# Designing a nanobody against a polymer-forming cytoskeletal protein

The target is a polymer-forming cytoskeletal protein from Thermodesulfobacteriales.

Target sequence: MIFKRGGPEDINGYIGSGLKLEGKLSFPGKVRFEGEMQGELRGDFLIIGEKGRIVGEVEAKEIICAGEIEGRLRCQNLCLRKTARIRGEIFTDKLAVEEGARIEGQIKAVEEVQTPPLTGVKGAA

Starting nanobody, numbered sequentially along the chain: QLQLVESGGGLVQAGGSMRLSCAASRNISRYNVGWHRQAPGKQRELVAKILYSFITYADSVKGRFTISRDNTKNTVYLQMNSLKVEDTAVYYCAARVPYSQVDYWGQGTQVTVSS

Backbone model:
Amino acid sequence: MIFKRGGPEDINGYIGSGLKLEGKLSFPGKVRFEGEMQGELRGDFLIIGEKGRIVGEVEAKEIICAGEIEGRLRCQNLCLRKTARIRGEIFTDKLAVEEGARIEGQIKAVEEVQTPPLTGVKGAA
Amino acid sequence: QLQLVESGGGLVQAGGSMRLSCAASRNISRYNVGWHRQAPGKQRELVAKILYSFITYADSVKGRFTISRDNTKNTVYLQMNSLKVEDTAVYYCAARVPYSQVDYWGQGTQVTVSS
């Protein structure tokens, strides 16, 4: 909710509107994507802007999407902004969807708990 | 271990139509699948490829060829219309599996366009 203008301290990359990419792109840190791409996109934290369009495979720890994605998304945390348009498959542990976002396809909340639930140990908080 | 088998080739008159099929041994809905061709004495060239709704055609076939897929049959098609003698070639199906460094190729199917 809090917005800061100018030098975001943790953006490691920016792919601007008008760029058209094909292939495999992998990067560390936080990247803002406003271009068009077909292929495979992998990172840590992806911010896909309203003009961003990706066809293929998208994988990151966190994705905030306001743009278009067709294919398969795999992440731990997914936030879909009101302008987001997703077609295909979503695999995520947590999903937040703003009113106005559109999803066409399948959503699978993949949650793997590695703690031993059969011990009767009550989880703290 | 993806296997690709092309079919549908043969002899056709110029101006005619033909549909090629590329049957895959497993689900290919996530794969970038394409058709390439090689005419005698020439290098293999891309004809068309498809990844979800994104489709690419070589300039020489735009408007005449249509690539499509049927995920229920694990099959990619190449509809070839208004065929020309220069379309004569062996047509190969190729696929790039997500996150793989290796393309998979079929054995090819001959298309011969007679005048």
């Amino acid at each position: 909710m809090i917005f800061k203008r100018g030098g975001p301290e943790d953006i490691n990359g920016y792919i601007g509107s008008g760029l058209k990419l094909e292939g495999k792109l992998s990067f560390p840190g936080k990247v803002r994507f406003e271009g068009e791409m077909q292929g495979e996109l992998r990172g840590d934290f992806l911010i896909i802007g309203e003009k961003g369009r990706i066809v293929g495979e998208v994988e990151a720890k966190e994705i905030i999407c306001a743009g278009e994605i067709e294919g398969r998304l795999r992440c731990q945390n997914l936030c879909l902004r009101k302008t987001a348009r997703i077609r295909g498959e979503i695999f995520t542990d947590k999903l937040a969807v703003e009113e106005g976002a559109r999803i066409e396809g399948q959503i699978k909340a993949v949650e793997e708990v590695q703690t031993p639930p059969l011990t009767g140990v009550k989880g703290a908080a | 271990q993806l296997q690709l088998v092309e079919s549908g080739g043969g002899l056709v008159q110029a101006g005619g139509s033909m549909r090629l099929s590329c049957a895959a041994s497993r689900n290919i809905s996530r794969y970038n699948v394409g058709w390439h061709r090689q005419a005698p004495g020439k290098q293999r060239e891309l004809v068309a490829k498809i990844l979800y709704s994104f489709i690419t055609y070589a300039d020489s076939v735009k408007g005449r060829f249509t690539i499509s897929r049927d995920n229920t049959k694990n099959t990619v098609y190449l509809q070839m219309n208004s065929l020309k003698v220069e379309d004569t070639a062996v047509y190969y199906c190729a696929a790039r599996v997500p996150y793989s460094q290796v393309d998979y190729w079929g054995q090819g199917t001959q298309v011969t366009v007679s005048s």

All structures and outcomes here come from comparing computed models of the complex, not from measurements.

## The aromatic residues of CDR2 and CDR3

With the starting nanobody as the reference, what do the replacements p.Asn32Asp and p.Tyr99Phe do?

Result: The variant is predicted to bind worse. In the reference, Asn32 grazes target Gln38, while Tyr99 rests against target Glu40 and Glu57. The variant cannot be placed reliably, so contacts cannot explain the loss.

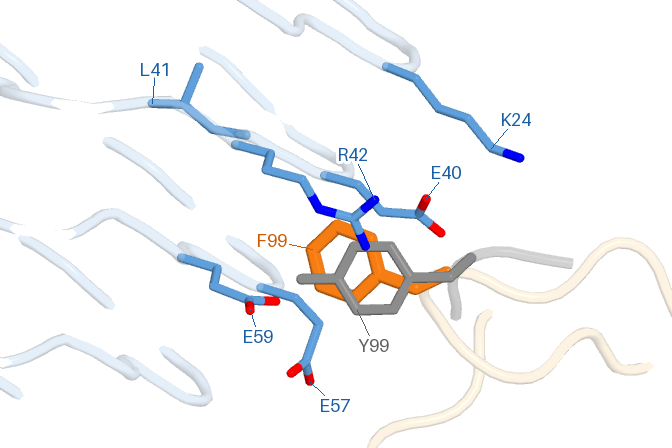
Replacement p.Tyr99Phe near target Glu40 and Glu57, with the old side chain gray, the new one orange and target residues blue. These views use one predicted model apiece and draw its polar contacts as dashes; the text follows the consensus of the predictions, so the two can differ.

What about p.Phe54Tyr with p.Thr56Lys?

Result: This pair is predicted to be very damaging. Binder Phe54 lies against target Gln38 and Val55, whereas Thr56 has no steady partner. A hydroxyl may be costly to bury there, but the variant's position is uncertain.

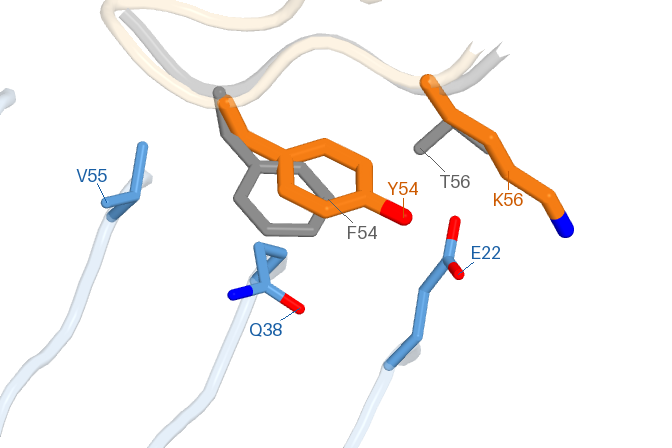
Replacements p.Phe54Tyr and p.Thr56Lys with target Glu22, Gln38 and Val55.

How do p.Tyr52Phe and p.Phe54Asn fare?

Result: The variant is predicted to bind much worse. It has no dependable modelled orientation. It lacks both the Tyr52 hydroxyl, a likely source of the hydrogen bond to target Glu57, and the Phe54 ring beside target Val55; either could matter.

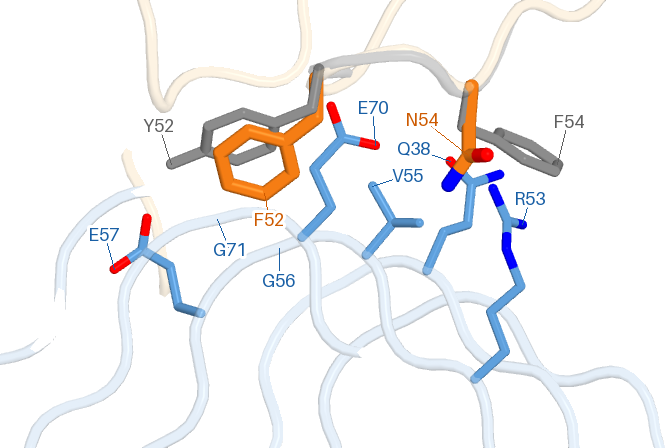
Replacements p.Tyr52Phe and p.Phe54Asn, overlaid on the reference pose, near target Val55 and Glu57.

What does p.Phe54Trp do alone?

Result: It is predicted to be strongly advantageous, giving a new reference. Tryptophan keeps target Gln38 and Val55 and also reaches Glu36, Met37 and Arg53, so its broader ring probably covers this patch more fully. Binder Asn32 and Ser53 gain hydrogen bonds to target Gln38 and Arg53, respectively.

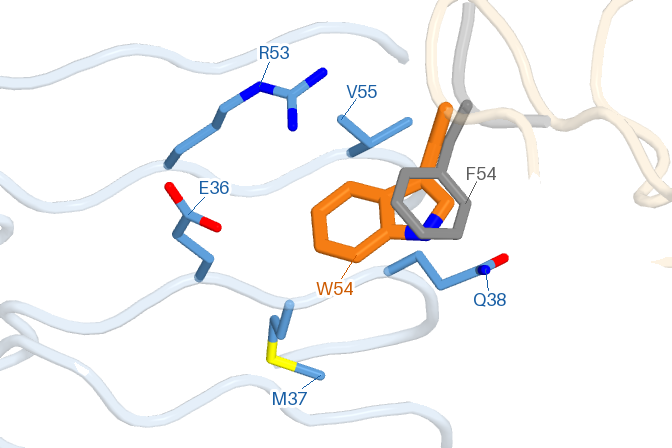
Replacement p.Phe54Trp among target Glu36, Met37, Gln38, Arg53 and Val55.

What follows from p.Tyr31Ala and p.Trp54Ser?

Result: The nanobody is predicted to bind far worse. Its placement becomes unreliable. Since binder Tyr31 has no consistent contact, losing the large Trp54 ring is the likelier cause, though this variant cannot separate the two.

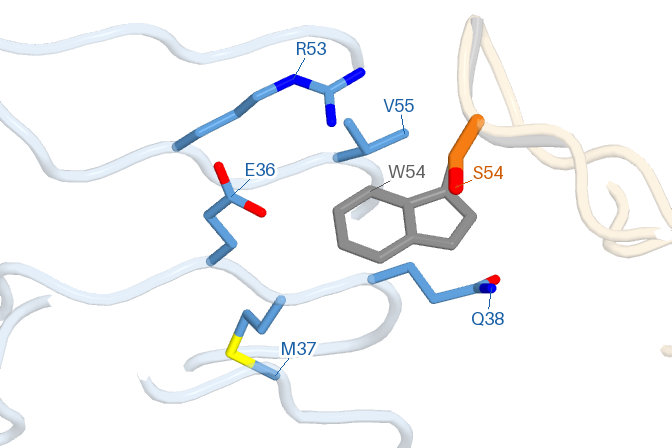
Replacement p.Trp54Ser, overlaid on the reference pose, near target Gln38 and Val55.

How does p.Tyr31Ile with p.Tyr99Pro compare?

Result: The combination is predicted to be damaging. Binder position 31 remains without a steady partner. Proline gives up Tyr99's backbone hydrogen bond to target Glu40 and its packing against Glu40 and Glu57, only brushing Lys24. Binder Pro98 also leaves target Glu57, although binder Gln101 gains a hydrogen bond to Glu40.

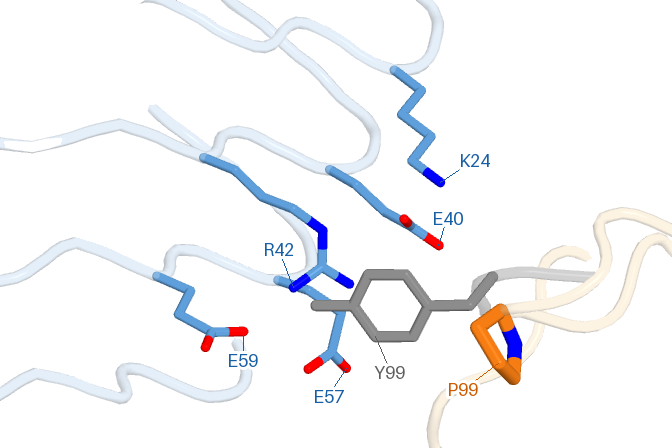
Replacement p.Tyr99Pro beside target Lys24, Glu40 and Glu57.

And p.Trp54Tyr together with p.Tyr99Phe?

Result: This variant is predicted to bind worse. Binder Phe99 adds contacts with target Leu41, Arg42 and Glu59, but Tyr54 retains only target Gln38 and Val55. The smaller footprint at position 54 may outweigh any gain at 99.

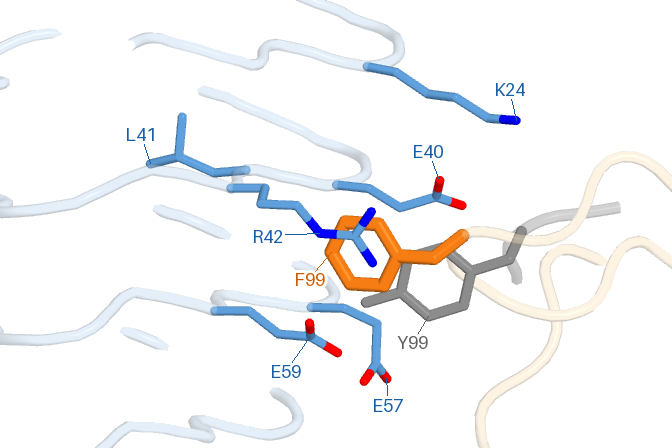
Replacement p.Tyr99Phe with target Leu41, Arg42 and Glu59.

## The strands around target Gln38 and Val55

What is the effect of p.Leu51Asn?

Result: It is predicted to be highly damaging. Asparagine stays against target Gln38 and Val55 and even hydrogen-bonds to Gln38, but the nanobody shifts, and its Asn32, Tyr52 and Pro98 lose contacts. A nonpolar side chain beside target Val55 probably seats the loop better.

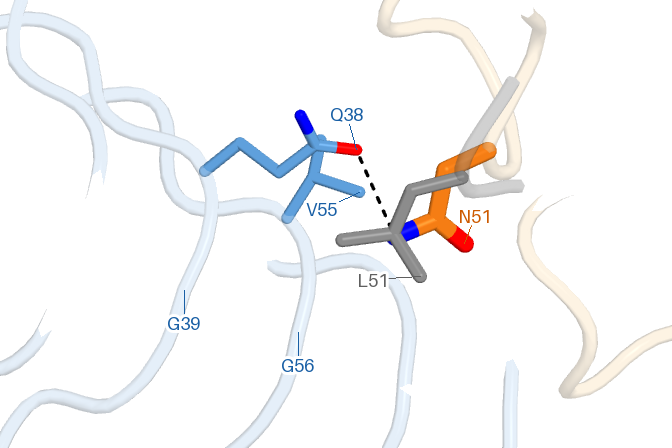
Replacement p.Leu51Asn next to target Gln38 and Val55.

How does p.Trp54Arg fare?

Result: With arginine, the nanobody is predicted to bind much worse. Contacts with target Gln38 and Val55 remain, but those with Glu36, Met37 and Arg53 disappear. A flexible, charged chain seems a poor substitute for a broad, flat ring.

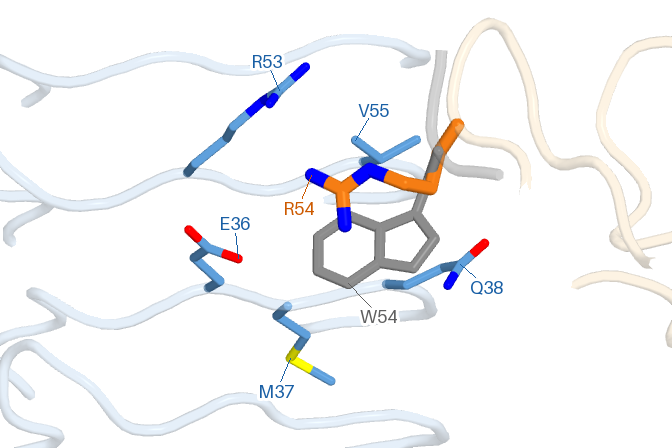
Replacement p.Trp54Arg among target Glu36, Met37, Gln38, Arg53 and Val55.

What happens with p.Pro98Phe and p.Tyr99Phe?

Result: Together they are predicted to be very damaging. Binder position 98 extends from target Glu57 to Gly39 and Gly56, but position 99 loses target Glu57 and its backbone hydrogen bond to Glu40. Proline's rigidity may help shape CDR3 for that bond.

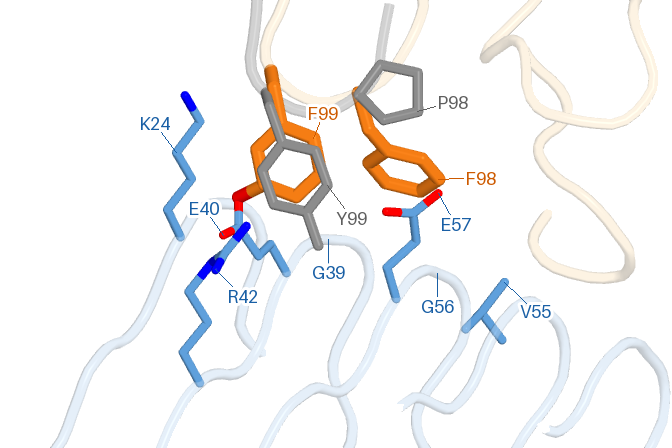
Replacements p.Pro98Phe and p.Tyr99Phe near target Gly39, Glu40, Gly56 and Glu57.

## The charged residues around the site

What do p.Thr56Lys and p.Tyr99Phe do together?

Result: The variant is predicted to bind better and becomes the reference. Where Thr56 only skimmed target Gln38, Lys56 forms a salt bridge with target Glu22. Binder Phe99 keeps the backbone bond to target Glu40 and adds Arg42 and Glu59, while binder Trp54 trades target Glu36 for Glu22. Both replacements appeared earlier in poorer variants with other partners, and neither can be credited alone.

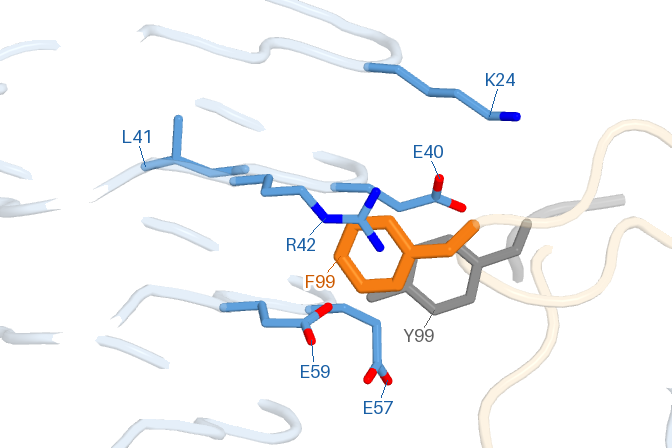
Replacement p.Tyr99Phe against target Glu40, Arg42, Glu57 and Glu59.

What about p.Arg26Val with p.Trp54His?

Result: The pair is predicted to be damaging. Neither residue at binder position 26 engages the target consistently. Histidine retains target Gln38 and Val55 but loses Glu22, again suggesting that ring size matters.

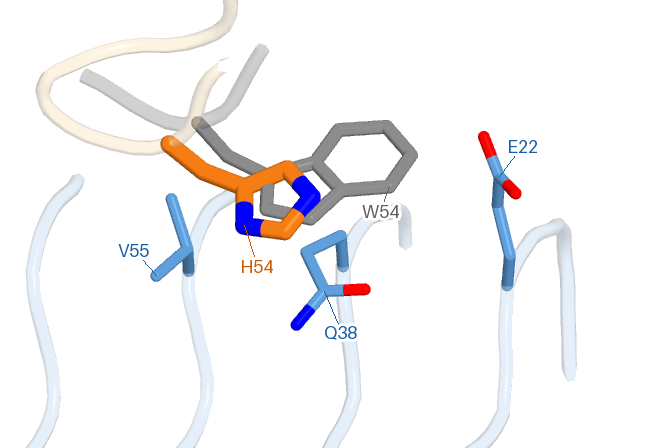
Replacement p.Trp54His beside target Glu22, Gln38 and Val55.

How do p.Arg30Asp and p.Tyr52Asn compare with the reference?

Result: The variant is predicted to bind far worse. In the reference, Arg30 forms a salt bridge with target Glu57, despite lying near the positive Arg72, and Tyr52 covers target Val55, Gly56, Glu70 and Gly71. Reversing the charge or removing the ring could each hurt, but no trustworthy arrangement emerges to check this.

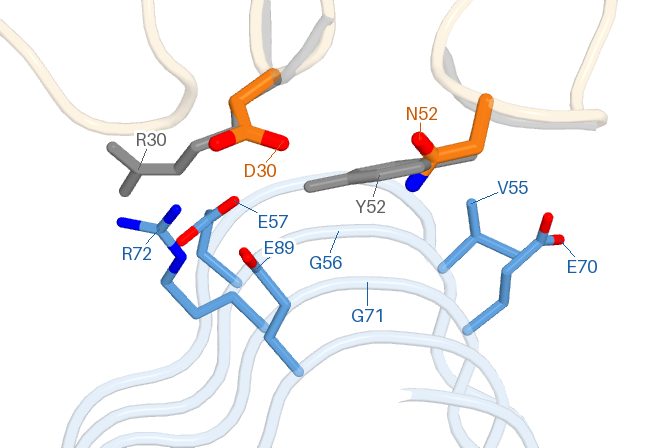
Replacements p.Arg30Asp and p.Tyr52Asn, overlaid on the reference pose, near target Glu57, Glu70 and Arg72.

What does p.Phe99Ile change?

Result: This replacement is predicted to be severely damaging. Isoleucine still touches target Glu40 and Glu57 but loses Arg42, Glu59 and the backbone bond to Glu40. Binder Tyr52 and Pro98 also lose interactions with target Glu57. Hydrophobicity alone appears insufficient without a ring's shape and reach.

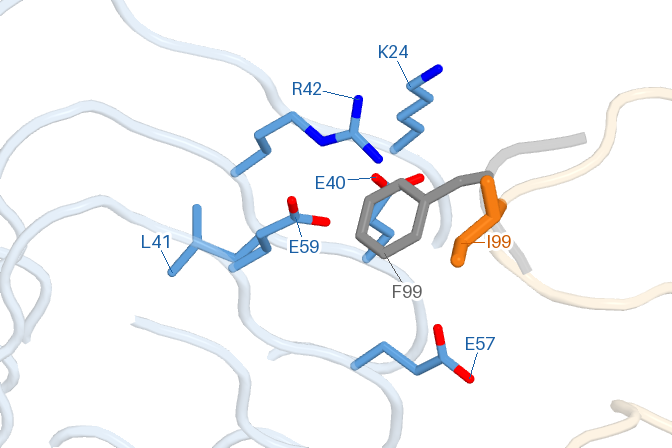
Replacement p.Phe99Ile with target Glu40, Arg42, Glu57 and Glu59.

What comes of p.Ser53Asn and p.Ser100Val?

Result: The nanobody is predicted to bind much worse. Its Asn53 still hydrogen-bonds to target Glu70 but lacks serine's backbone bond, while its Val100 preserves a backbone bond to target Lys24. Small side chains may fit better, though these modest contact changes hardly explain so large a loss.

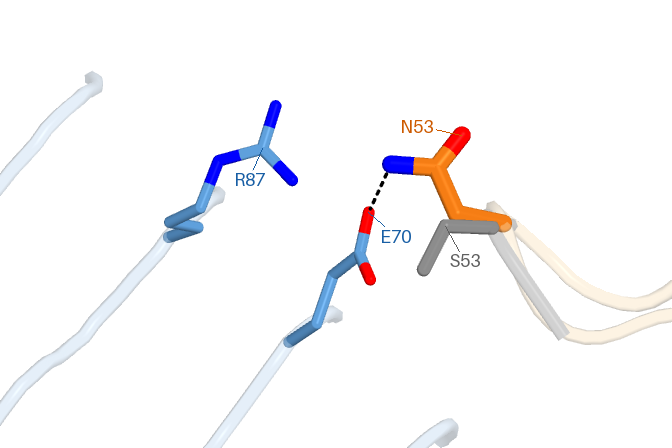
Replacement p.Ser53Asn near target Glu70 and Arg87.

How do p.Val97Phe and p.Gln101Asp fare?

Result: The pair is predicted to be advantageous and is carried forward. Binder Asp101 turns a glancing contact with target Lys24 into a salt bridge. Binder position 97 loses its faint touch on target Glu40, and binder Phe99 gains target Leu41. Charge pairing is a plausible explanation, but the replacements are not tested separately.

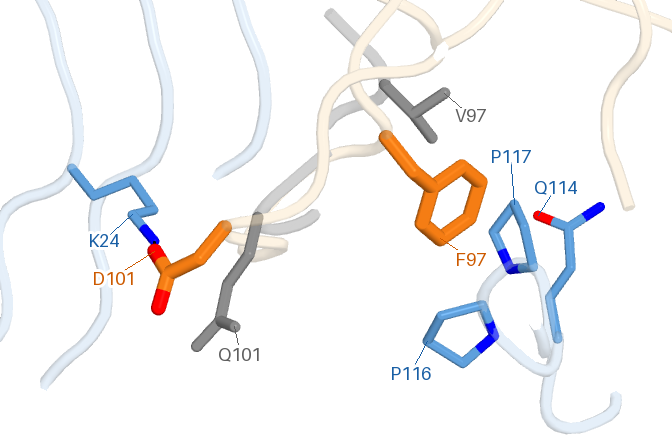
Replacements p.Val97Phe and p.Gln101Asp with target Lys24, Gln114, Pro116 and Pro117.

## The whole interface

The best design combines p.Phe54Trp, p.Thr56Lys, p.Val97Phe, p.Tyr99Phe and p.Gln101Asp. It is predicted to bind far better than the start, with a confidently modelled interface.

Final sequence: QLQLVESGGGLVQAGGSMRLSCAASRNISRYNVGWHRQAPGKQRELVAKILYSWIKYADSVKGRFTISRDNTKNTVYLQMNSLKVEDTAVYYCAARFPFSDVDYWGQGTQVTVSS

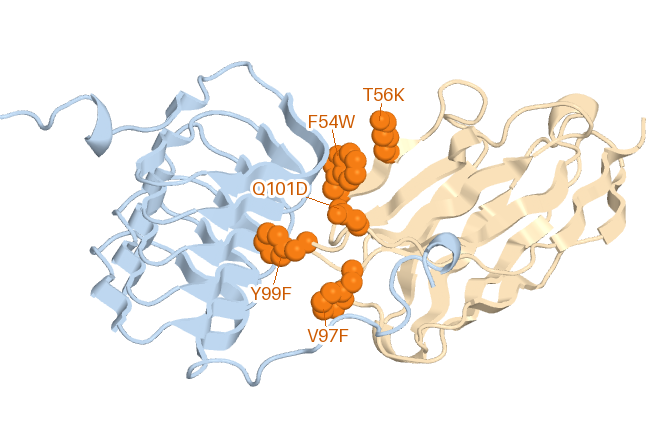
The final complex, with the target pale blue, the binder pale orange and side chains that differ from the start as orange spheres.

The predictions favor aromatic rings across the target's strands: tryptophan at binder position 54, phenylalanine at 99 and, less directly tested, tyrosine at 52. Nonpolar Leu51 and probably the rigid Pro98 support them.

Around those rings, the favored design pairs opposite charges: binder Lys49 and Lys56 with target Glu22, binder Arg30 with target Glu57, binder Arg96 with target Glu40, and binder Asp101 with target Lys24. It also keeps backbone hydrogen bonds at binder positions 53, 99 and 100.

The predictions argue against smaller or charged residues at 54, asparagine at 51 and nonaromatic residues at 99. An added contact is not expected to help if it unseats its neighbours.